# Swapping residues in an antibody against a peptidase inhibitor family I36 protein

The target, from Streptomycetaceae: MAAAFLAGSSGSASADSSDCKSGWVCLWDYPGYDGAAWSAASGPGYYTVGSKVQGKVSSIWNNSSRTVYLWSECDNYIVLGPGASVYDLSDYNCGGTVYNTWNNRTDSLDIV

The starting antibody Fv: VH: QVQLQQSGAELMKPGASVKISCKSTGYTFTKYFIEWIKQRPGHGLEWIGEIFPGNGATNYNEKFKGKATFTADTSSNTAYMQLSSLTFEDSAVYYCARRSNGKLRGVFDYWGQGTSVTVSS VL: DIVMTQSPSSLSASLGGRVTITCKASQDIDNSLGWYQHRPGKGPRLLIHYYSKLAPGIPSRFSGGGSGRDYSFNISNLEPEDIATYYCLQRQGLPTFGGGTKLEIK

Predicted structure:
Amino acid sequence: MAAAFLAGSSGSASADSSDCKSGWVCLWDYPGYDGAAWSAASGPGYYTVGSKVQGKVSSIWNNSSRTVYLWSECDNYIVLGPGASVYDLSDYNCGGTVYNTWNNRTDSLDIV
Amino acid sequence: QVQLQQSGAELMKPGASVKISCKSTGYTFTKYFIEWIKQRPGHGLEWIGEIFPGNGATNYNEKFKGKATFTADTSSNTAYMQLSSLTFEDSAVYYCARRSNGKLRGVFDYWGQGTSVTVSS
Amino acid sequence: DIVMTQSPSSLSASLGGRVTITCKASQDIDNSLGWYQHRPGKGPRLLIHYYSKLAPGIPSRFSGGGSGRDYSFNISNLEPEDIATYYCLQRQGLPTFGGGTKLEIK
Repeated sequence: MAAAFLAGSSGSASADSSDCKSGWVCLWDYPGYDGAAWSAASGPGYYTVGSKVQGKVSSIWNNSSRTVYLWSECDNYIVLGPGASVYDLSDYNCGGTVYNTWNNRTDSLDIV
Repeated sequence: QVQLQQSGAELMKPGASVKISCKSTGYTFTKYFIEWIKQRPGHGLEWIGEIFPGNGATNYNEKFKGKATFTADTSSNTAYMQLSSLTFEDSAVYYCARRSNGKLRGVFDYWGQGTSVTVSS
Repeated sequence: DIVMTQSPSSLSASLGGRVTITCKASQDIDNSLGWYQHRPGKGPRLLIHYYSKLAPGIPSRFSGGGSGRDYSFNISNLEPEDIATYYCLQRQGLPTFGGGTKLEIK
């Protein structure tokens, strides 16, 4: 179902992500599931990215059994299947004109 | 310009099923959630659930599981809600709405005109 | 589910006046709240998104504010077209509406 996007999570990418509990979707300000600022969401529905990481999200881990949709002002969106992660959002093409990565652009997400 | 056009009013008997349509124009149908909302006479707005037409994913308000079923037809840019086993409690105006994803932060930015369903016991 | 408690349930005000409507969430919703106008016989209309931001095309006499669990919505310079029922909607997780506020203008 998230076949269009398969995050290359190794499981070990959950460094000090012991704070990202089972069933949670977690977002950090640095690549590698790490950083001084982070936020988490759980349960189905739409979530704005928490104020701690708004405008600075660089890595994401879907530690849930649900599918996650990432939203931004990019021309596209990212889908993370259960257990999937993004080590560095700068590796993902945003479209648009000047800056073509998802780094620091995730505004909100859906957990379905 | 974004527009959601709903099907017309329905007069139904208890126990029947009804299917309400919501045709979208003016935007890419497969990139936005479609929301369904109920308003009984003299009551406020109540969220029923949503569908993402891009792949058919749905979320339901637990209260409406088994009552409402969502589908979408991407060839006609039309979302549908079927209400089954109708009772008097299902008499209401039903709205569809488009949900914003990014800049407007998940609010329902464009609404259909509403479809009145009346169930005569 | 996040419960939204909207107050008052109804109110009456004069043309050119000012009204305030509040919504209190059962938990912190991180400002993820919108305000809607619902005139009889029409679909609801978005007025405010992200607690305080005007939706496109909405005049500045509408405003919103608050934080955490407590949010407010104001209409100044009331006009006859403002006769409507107003709702808040929270957007953390599954959405829930406030109970609505019916505004009448004398």

The site centres on target strands carrying Y46, T48, Y69, W71, Y77, D110 and V112, bordered by loop residues such as P44, G45 and D75. Antibody residues are marked heavy or light and numbered sequentially along each chain. Every structure and outcome here comes from computational prediction, not from an assay. Each round is compared with the parent sequence, the best design so far.

## Round 1: heavy A57→W and R99→K

Heavy A57, in CDR-H2, grazes target Y69 and V112. Heavy R99, in CDR-H3, packs against target Y46 and salt-bridges to D110. Is predicted binding stronger or weaker with these swaps?

Much weaker, and no reliable pose emerges. Tryptophan may be too large, or lysine may miss arginine's contacts despite keeping its charge.

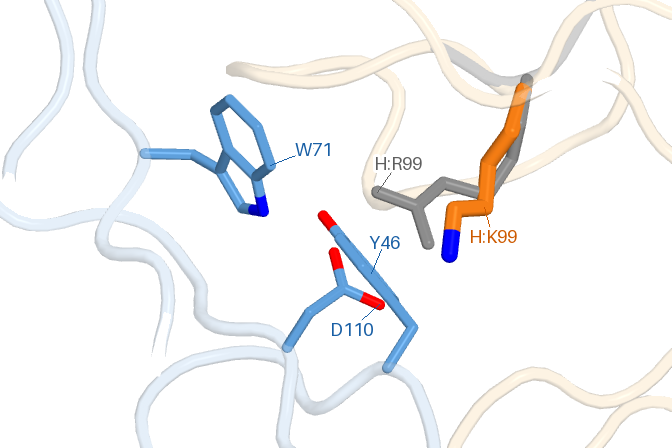
Heavy R99→K overlaid on the parent's pose near target Y46, W71 and D110, with the old side chain gray, the new one orange and the target blue. Each close-up shows one of several predicted models, with close polar atoms joined by dashes; only those that persist from model to model count as bonds in the text.

## Round 2: heavy S100→I; light D30→Y, Q92→L and G93→I

Heavy S100 brushes target Y46. Light D30, in CDR-L1, hydrogen-bonds to the target S51 backbone. In CDR-L3, light Q92 hydrogen-bonds to target T48, and light G93 pairs backbones with target Y46. What is the expected binding outcome?

Probably greatly diminished binding. The model cannot place the antibody confidently. Hydrophobic replacements plausibly sacrifice hydrogen bonds and crowd the backbone pairing.

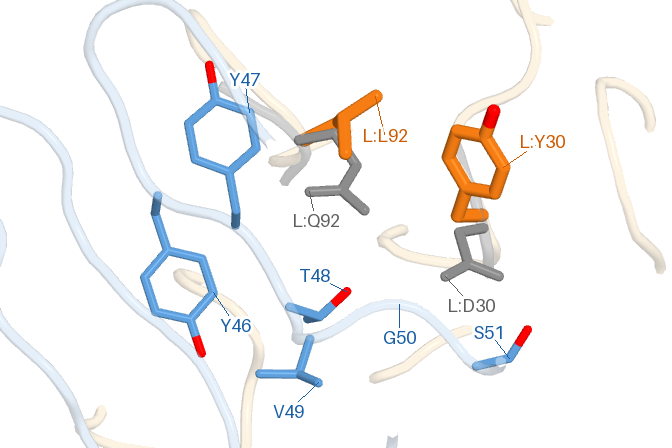
Light Q92→L and D30→Y overlaid on the parent's pose along target Y46 to S51.

## Round 3: heavy E50→L and N55→L; light Q92→Y and G93→W

In CDR-H2, heavy E50 sits near the like-charged target D110, and heavy N55 hydrogen-bonds to target Y69. Light Q92 and G93 hold target T48 and Y46. How is the computed favourability of binding affected?

It drops sharply, leaving no trustworthy pose. Any relief of charge repulsion is apparently outweighed, perhaps by two aromatics crowding CDR-L3.

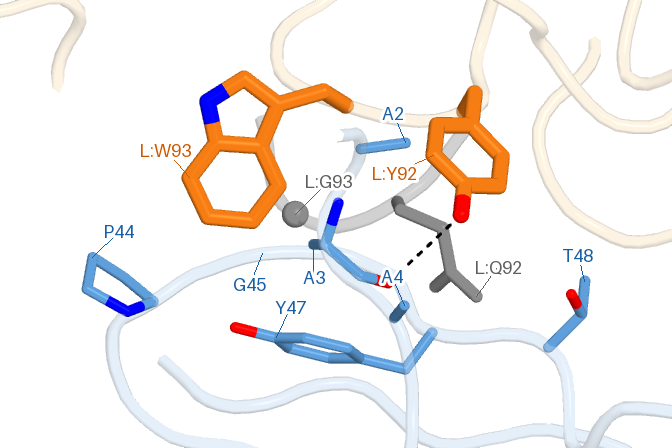
Light G93→W and Q92→Y near target P44, G45, Y47 and T48.

## Round 4: heavy A57→Y, R99→Y and K103→T; light G93→L

Heavy A57 skims target Y69 and V112, heavy R99 pairs with target D110, and heavy K103 just reaches target E73. Light G93 bonds to the target Y46 backbone. What do the swaps do to predicted affinity?

They reduce it severely, and the pose is uncertain. Added bulk is a suspect, as is removing two positive charges near target acids.

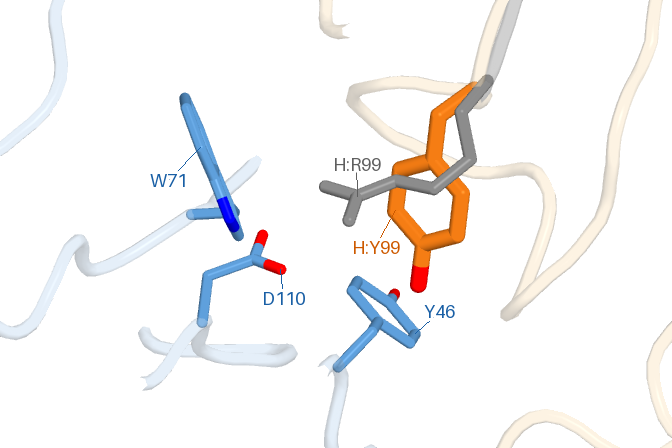
Heavy R99→Y overlaid on the parent's pose beside target Y46, W71 and D110.

## Round 5: heavy N55→R, N101→D and G106→A; light L94→M

Heavy N55 bonds to target Y69. In CDR-H3, heavy N101 rests on target W71 and makes backbone hydrogen bonds to Y46 and S108; heavy G106 makes another to target Y46. Light L94 lies against target P44. Stronger or weaker predicted binding?

Far weaker, with no dependable pose to explain why. Altering heavy N101 and G106 might distort the loop that presents those backbone bonds.

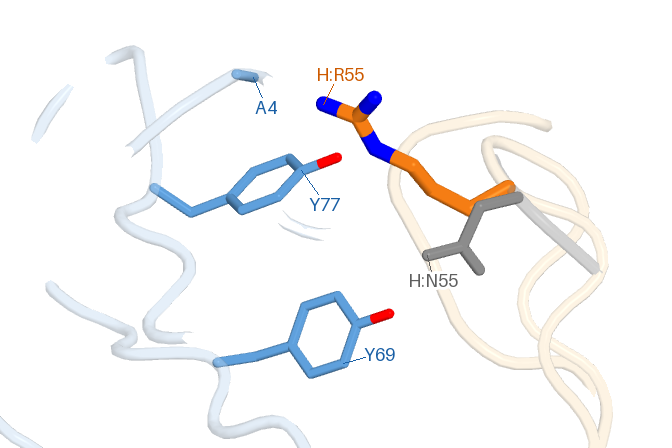
Heavy N55→R overlaid on the parent's pose near target A4, Y69 and Y77.

## Round 6: light Q92→Y and L94→G

Light Q92 bonds to both the backbone and side chain of target T48, while light L94 covers target P44. What outcome is expected?

Probably much diminished binding. Neither replacement keeps a stable contact, and the backbone bonds from heavy N101 and light G93 to target Y46 disappear. The two original side chains may brace this whole edge of the interface.

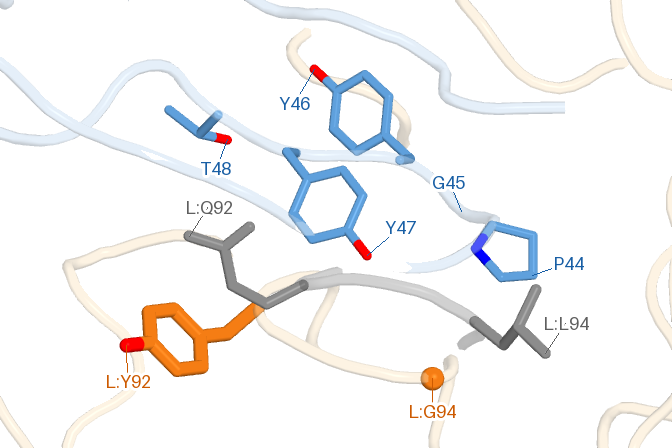
Light Q92→Y and L94→G beside target P44 to T48.

## Round 7: heavy A57→L and light L94→F

Heavy A57 scarcely meets target Y69 and V112, and light L94 packs against target P44. What happens to the computed favourability of binding?

It goes up, and this variant becomes the parent sequence. Heavy L57 packs against both target Y69 and V112, and light F94 spans target P44 and G45. Fuller hydrophobic coverage, from either swap or both, seems to outweigh the loss of heavy F52's contact with target Y69 and of bonds from light S32 and Q92 to target T48.

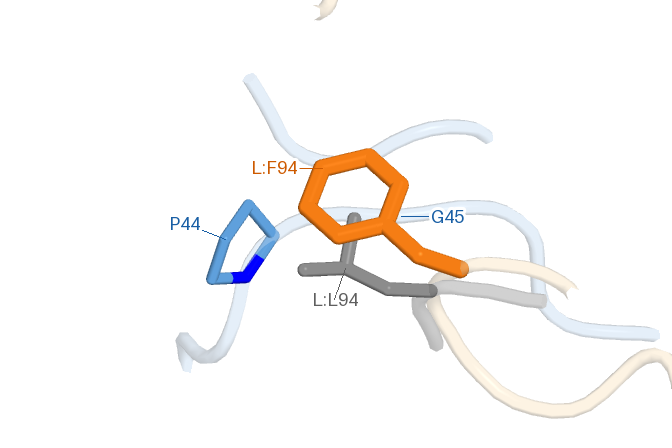
Light L94→F beside target P44 and G45.

## Round 8: heavy K31→Y, L57→T and R105→W; light Q27→L

In the new parent sequence, heavy K31 in CDR-H1 salt-bridges to target D75. Heavy L57 covers target Y69 and V112, heavy R105 leans on target T48, and light Q27 has no lasting contact. What does this set do to predicted affinity?

It reduces it greatly. Heavy Y31 gains target M1, A2 and Y77, and heavy W105 adds target D107, but heavy T57 keeps only target V112. The pose shifts, separating heavy F33 from target W71 and heavy F52 from target Y77. Peripheral gains apparently cannot replace central aromatic packing and the salt bridge.

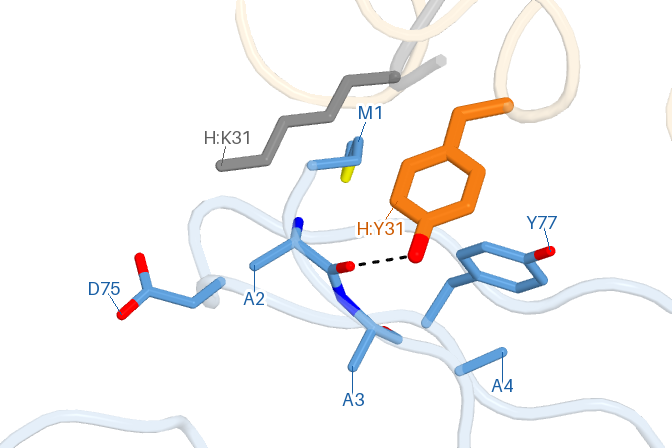
Heavy K31→Y near target M1, A2, D75 and Y77.

## Round 9: light R91→H and F94→H

In CDR-L3, light R91 packs against target Y46, and light F94 against target P44 and G45. Is the double histidine variant predicted to be stronger or weaker?

Much weaker, despite extra contacts from heavy R105 and light S32. Light H91 still meets target Y46, but light H94 only grazes its partners. A smaller, more polar ring probably suits the proline and glycine surface less well.

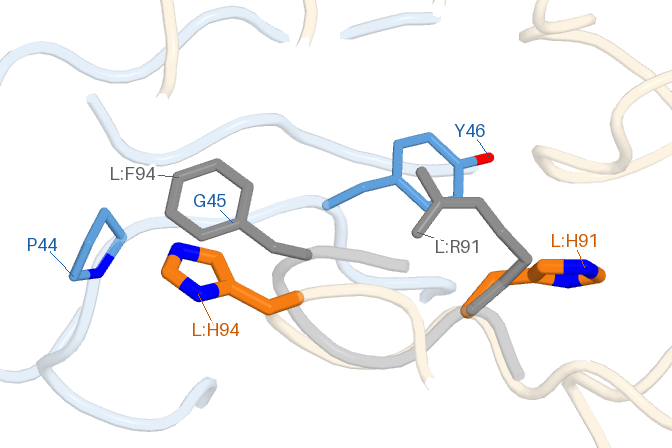
Light F94→H and R91→H beside target P44, G45 and Y46.

## Round 10: heavy K31→Y; light Q27→W, D28→F and I29→A

Heavy K31 pairs with target D75, while the three CDR-L1 residues make no persistent target contact. What is the expected effect on binding?

Probably a large loss. Heavy Y31 trades the salt bridge for packing and backbone bonds at target M1 and A2, and the light replacements still touch nothing steadily. The trade may be poor, or shrinking light I29 may loosen its loop.

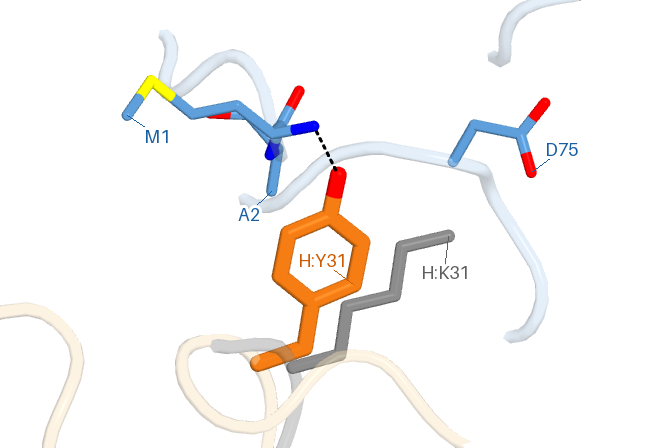
Heavy K31→Y near target M1, A2 and D75.

## Round 11: heavy S100→K and R105→K

Both sit in CDR-H3, where heavy S100 brushes target Y46 and heavy R105 rests on target T48. How does the modelled favourability of binding respond?

It falls steeply. Both lysines keep the same partners, so the contacts do not explain the drop.

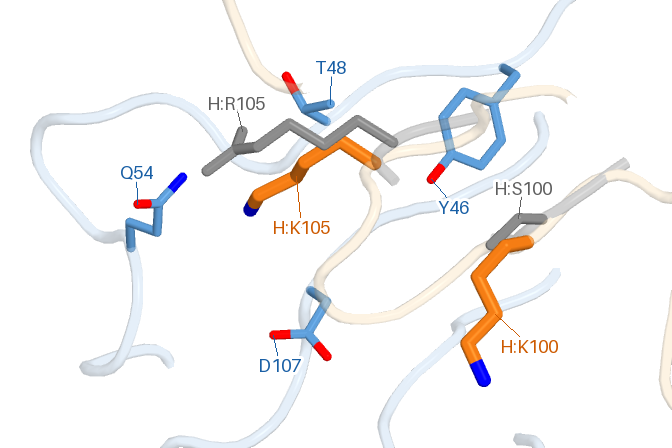
Heavy R105→K and S100→K near target Y46, T48, Q54 and D107.

## Round 12: light Q92→P and G93→L

Light Q92 now only skims target Y46 and Y47, while light G93 keeps its backbone pairing with target Y46. What do these swaps do to predicted affinity?

They reduce it substantially. Light P92 makes only glancing contacts, yet light L93 preserves the pairing and adds packing on target A3 and Y47. The cost may lie in loop strain, since proline and leucine both restrict the backbone.

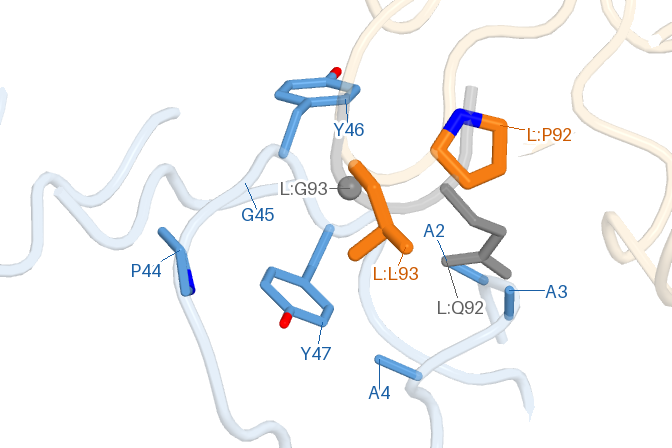
Light G93→L and Q92→P near target A3, Y46 and Y47.

## Round 13: light D28→N and R91→Q

Light D28 has no stable target partner, and light R91 lies against target Y46. Does the prediction come out stronger or weaker?

Far weaker. Light Q91 still packs there and heavy R105 gains a salt bridge to target D107, but heavy F52 loses target Y77. As in round 9, arginine's cation may suit the tyrosine ring better, though neither round isolates it.

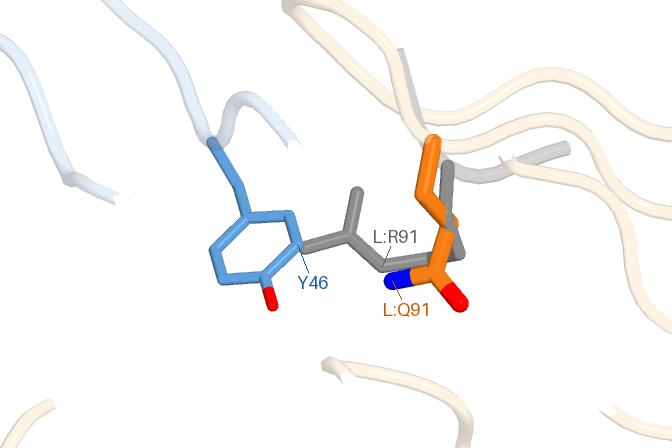
Light R91→Q beside target Y46.

## Round 14: heavy G54→A, N55→D, T58→A and R99→Q

Heavy G54 and T58, in CDR-H2, have no steady partners. Heavy N55 bonds to target Y69, and heavy R99 engages target Y46 and D110. What binding outcome is expected?

Probably improved binding, so all four swaps enter the parent sequence. Heavy D55 both bonds to and packs against target Y69, heavy Q99 hydrogen-bonds to target D110, and the alanines brush target Y77 and V112. The pose shifts: heavy F33 gains target Y69 and V112, while heavy L57 leaves target Y69 and heavy R105 eases off target T48. Better seating of CDR-H1 and CDR-H2 may repay the lost salt bridge, but no single swap can be credited.

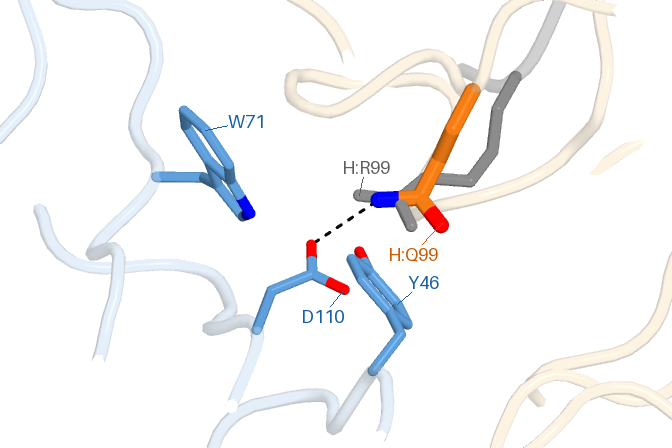
Heavy R99→Q near target Y46, W71 and D110.

## Round 15: heavy F33→Y and R105→A

Heavy F33, in CDR-H1, now nestles among target Y69, W71, D110 and V112. Heavy R105 lightly touches target Y46, T48, Q54 and D107. How is the computed favourability of binding affected?

It goes far down, with no credible pose. The added hydroxyl may not fit this enclosed spot, or arginine may matter more than its faint contacts suggest.

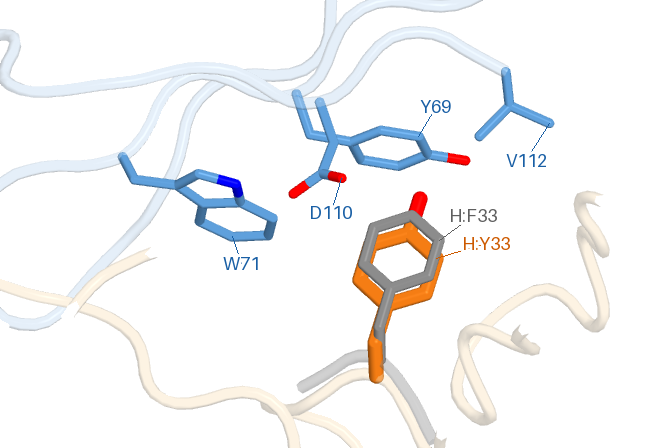
Heavy F33→Y overlaid on the parent's pose among target Y69, W71, D110 and V112.

## Round 16: heavy L57→I and R105→K

Heavy L57 packs against target T67 and V112, and heavy R105 skims the patch around target T48 and Q54. What do these conservative swaps do to predicted affinity?

They reduce it. Heavy I57 keeps both partners, but heavy K105 misses target Q54, and light F94 loses target P44 and G45. That distant loss suggests the antibody sits a little differently.

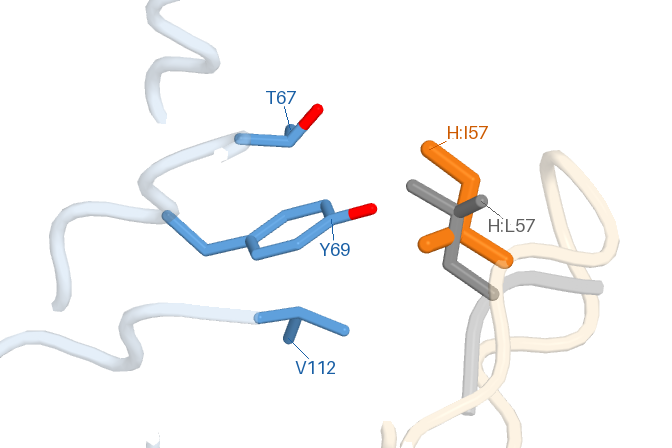
Heavy L57→I near target T67, Y69 and V112.

## What this target wants from a binder

The best design comes from round 14, carrying heavy G54→A, N55→D, A57→L, T58→A and R99→Q with light L94→F. It has a confidently modelled interface and is predicted to bind far better than the starting antibody.

Its sequence: VH: QVQLQQSGAELMKPGASVKISCKSTGYTFTKYFIEWIKQRPGHGLEWIGEIFPADGLANYNEKFKGKATFTADTSSNTAYMQLSSLTFEDSAVYYCARQSNGKLRGVFDYWGQGTSVTVSS VL: DIVMTQSPSSLSASLGGRVTITCKASQDIDNSLGWYQHRPGKGPRLLIHYYSKLAPGIPSRFSGGGSGRDYSFNISNLEPEDIATYYCLQRQGFPTFGGGTKLEIK

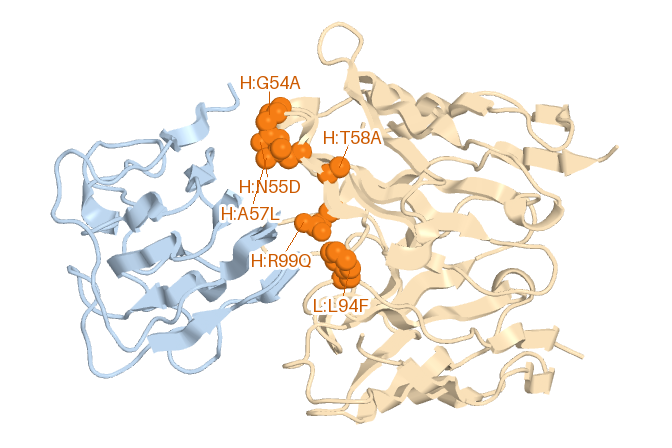
The final complex, with the target pale blue, the antibody pale orange and the changed side chains as orange spheres.

Because swaps always come in groups, preferences at single positions remain inferences. The predictions favor phenylalanines at heavy 33 and 52 against the target's Y69, W71 and Y77 patch, leucine at heavy 57 over target T67 and V112, and phenylalanine at light 94 over target P44 and G45.

Around that packing, they favor polar partners: heavy D55 for target Y69, heavy Q99 for target D110, heavy K31 near target D75, and light D30 and Q92 for target T48. Target Y46 is held by light R91 and by backbone bonds from two glycines, heavy G106 and light G93.

The predictions disfavor variants that enlarge those glycines, put aromatics at heavy 57, or replace heavy K31 or R105 or light R91 or Q92. They also discourage chasing the target's N-terminus, where added contacts never accompany a modelled gain.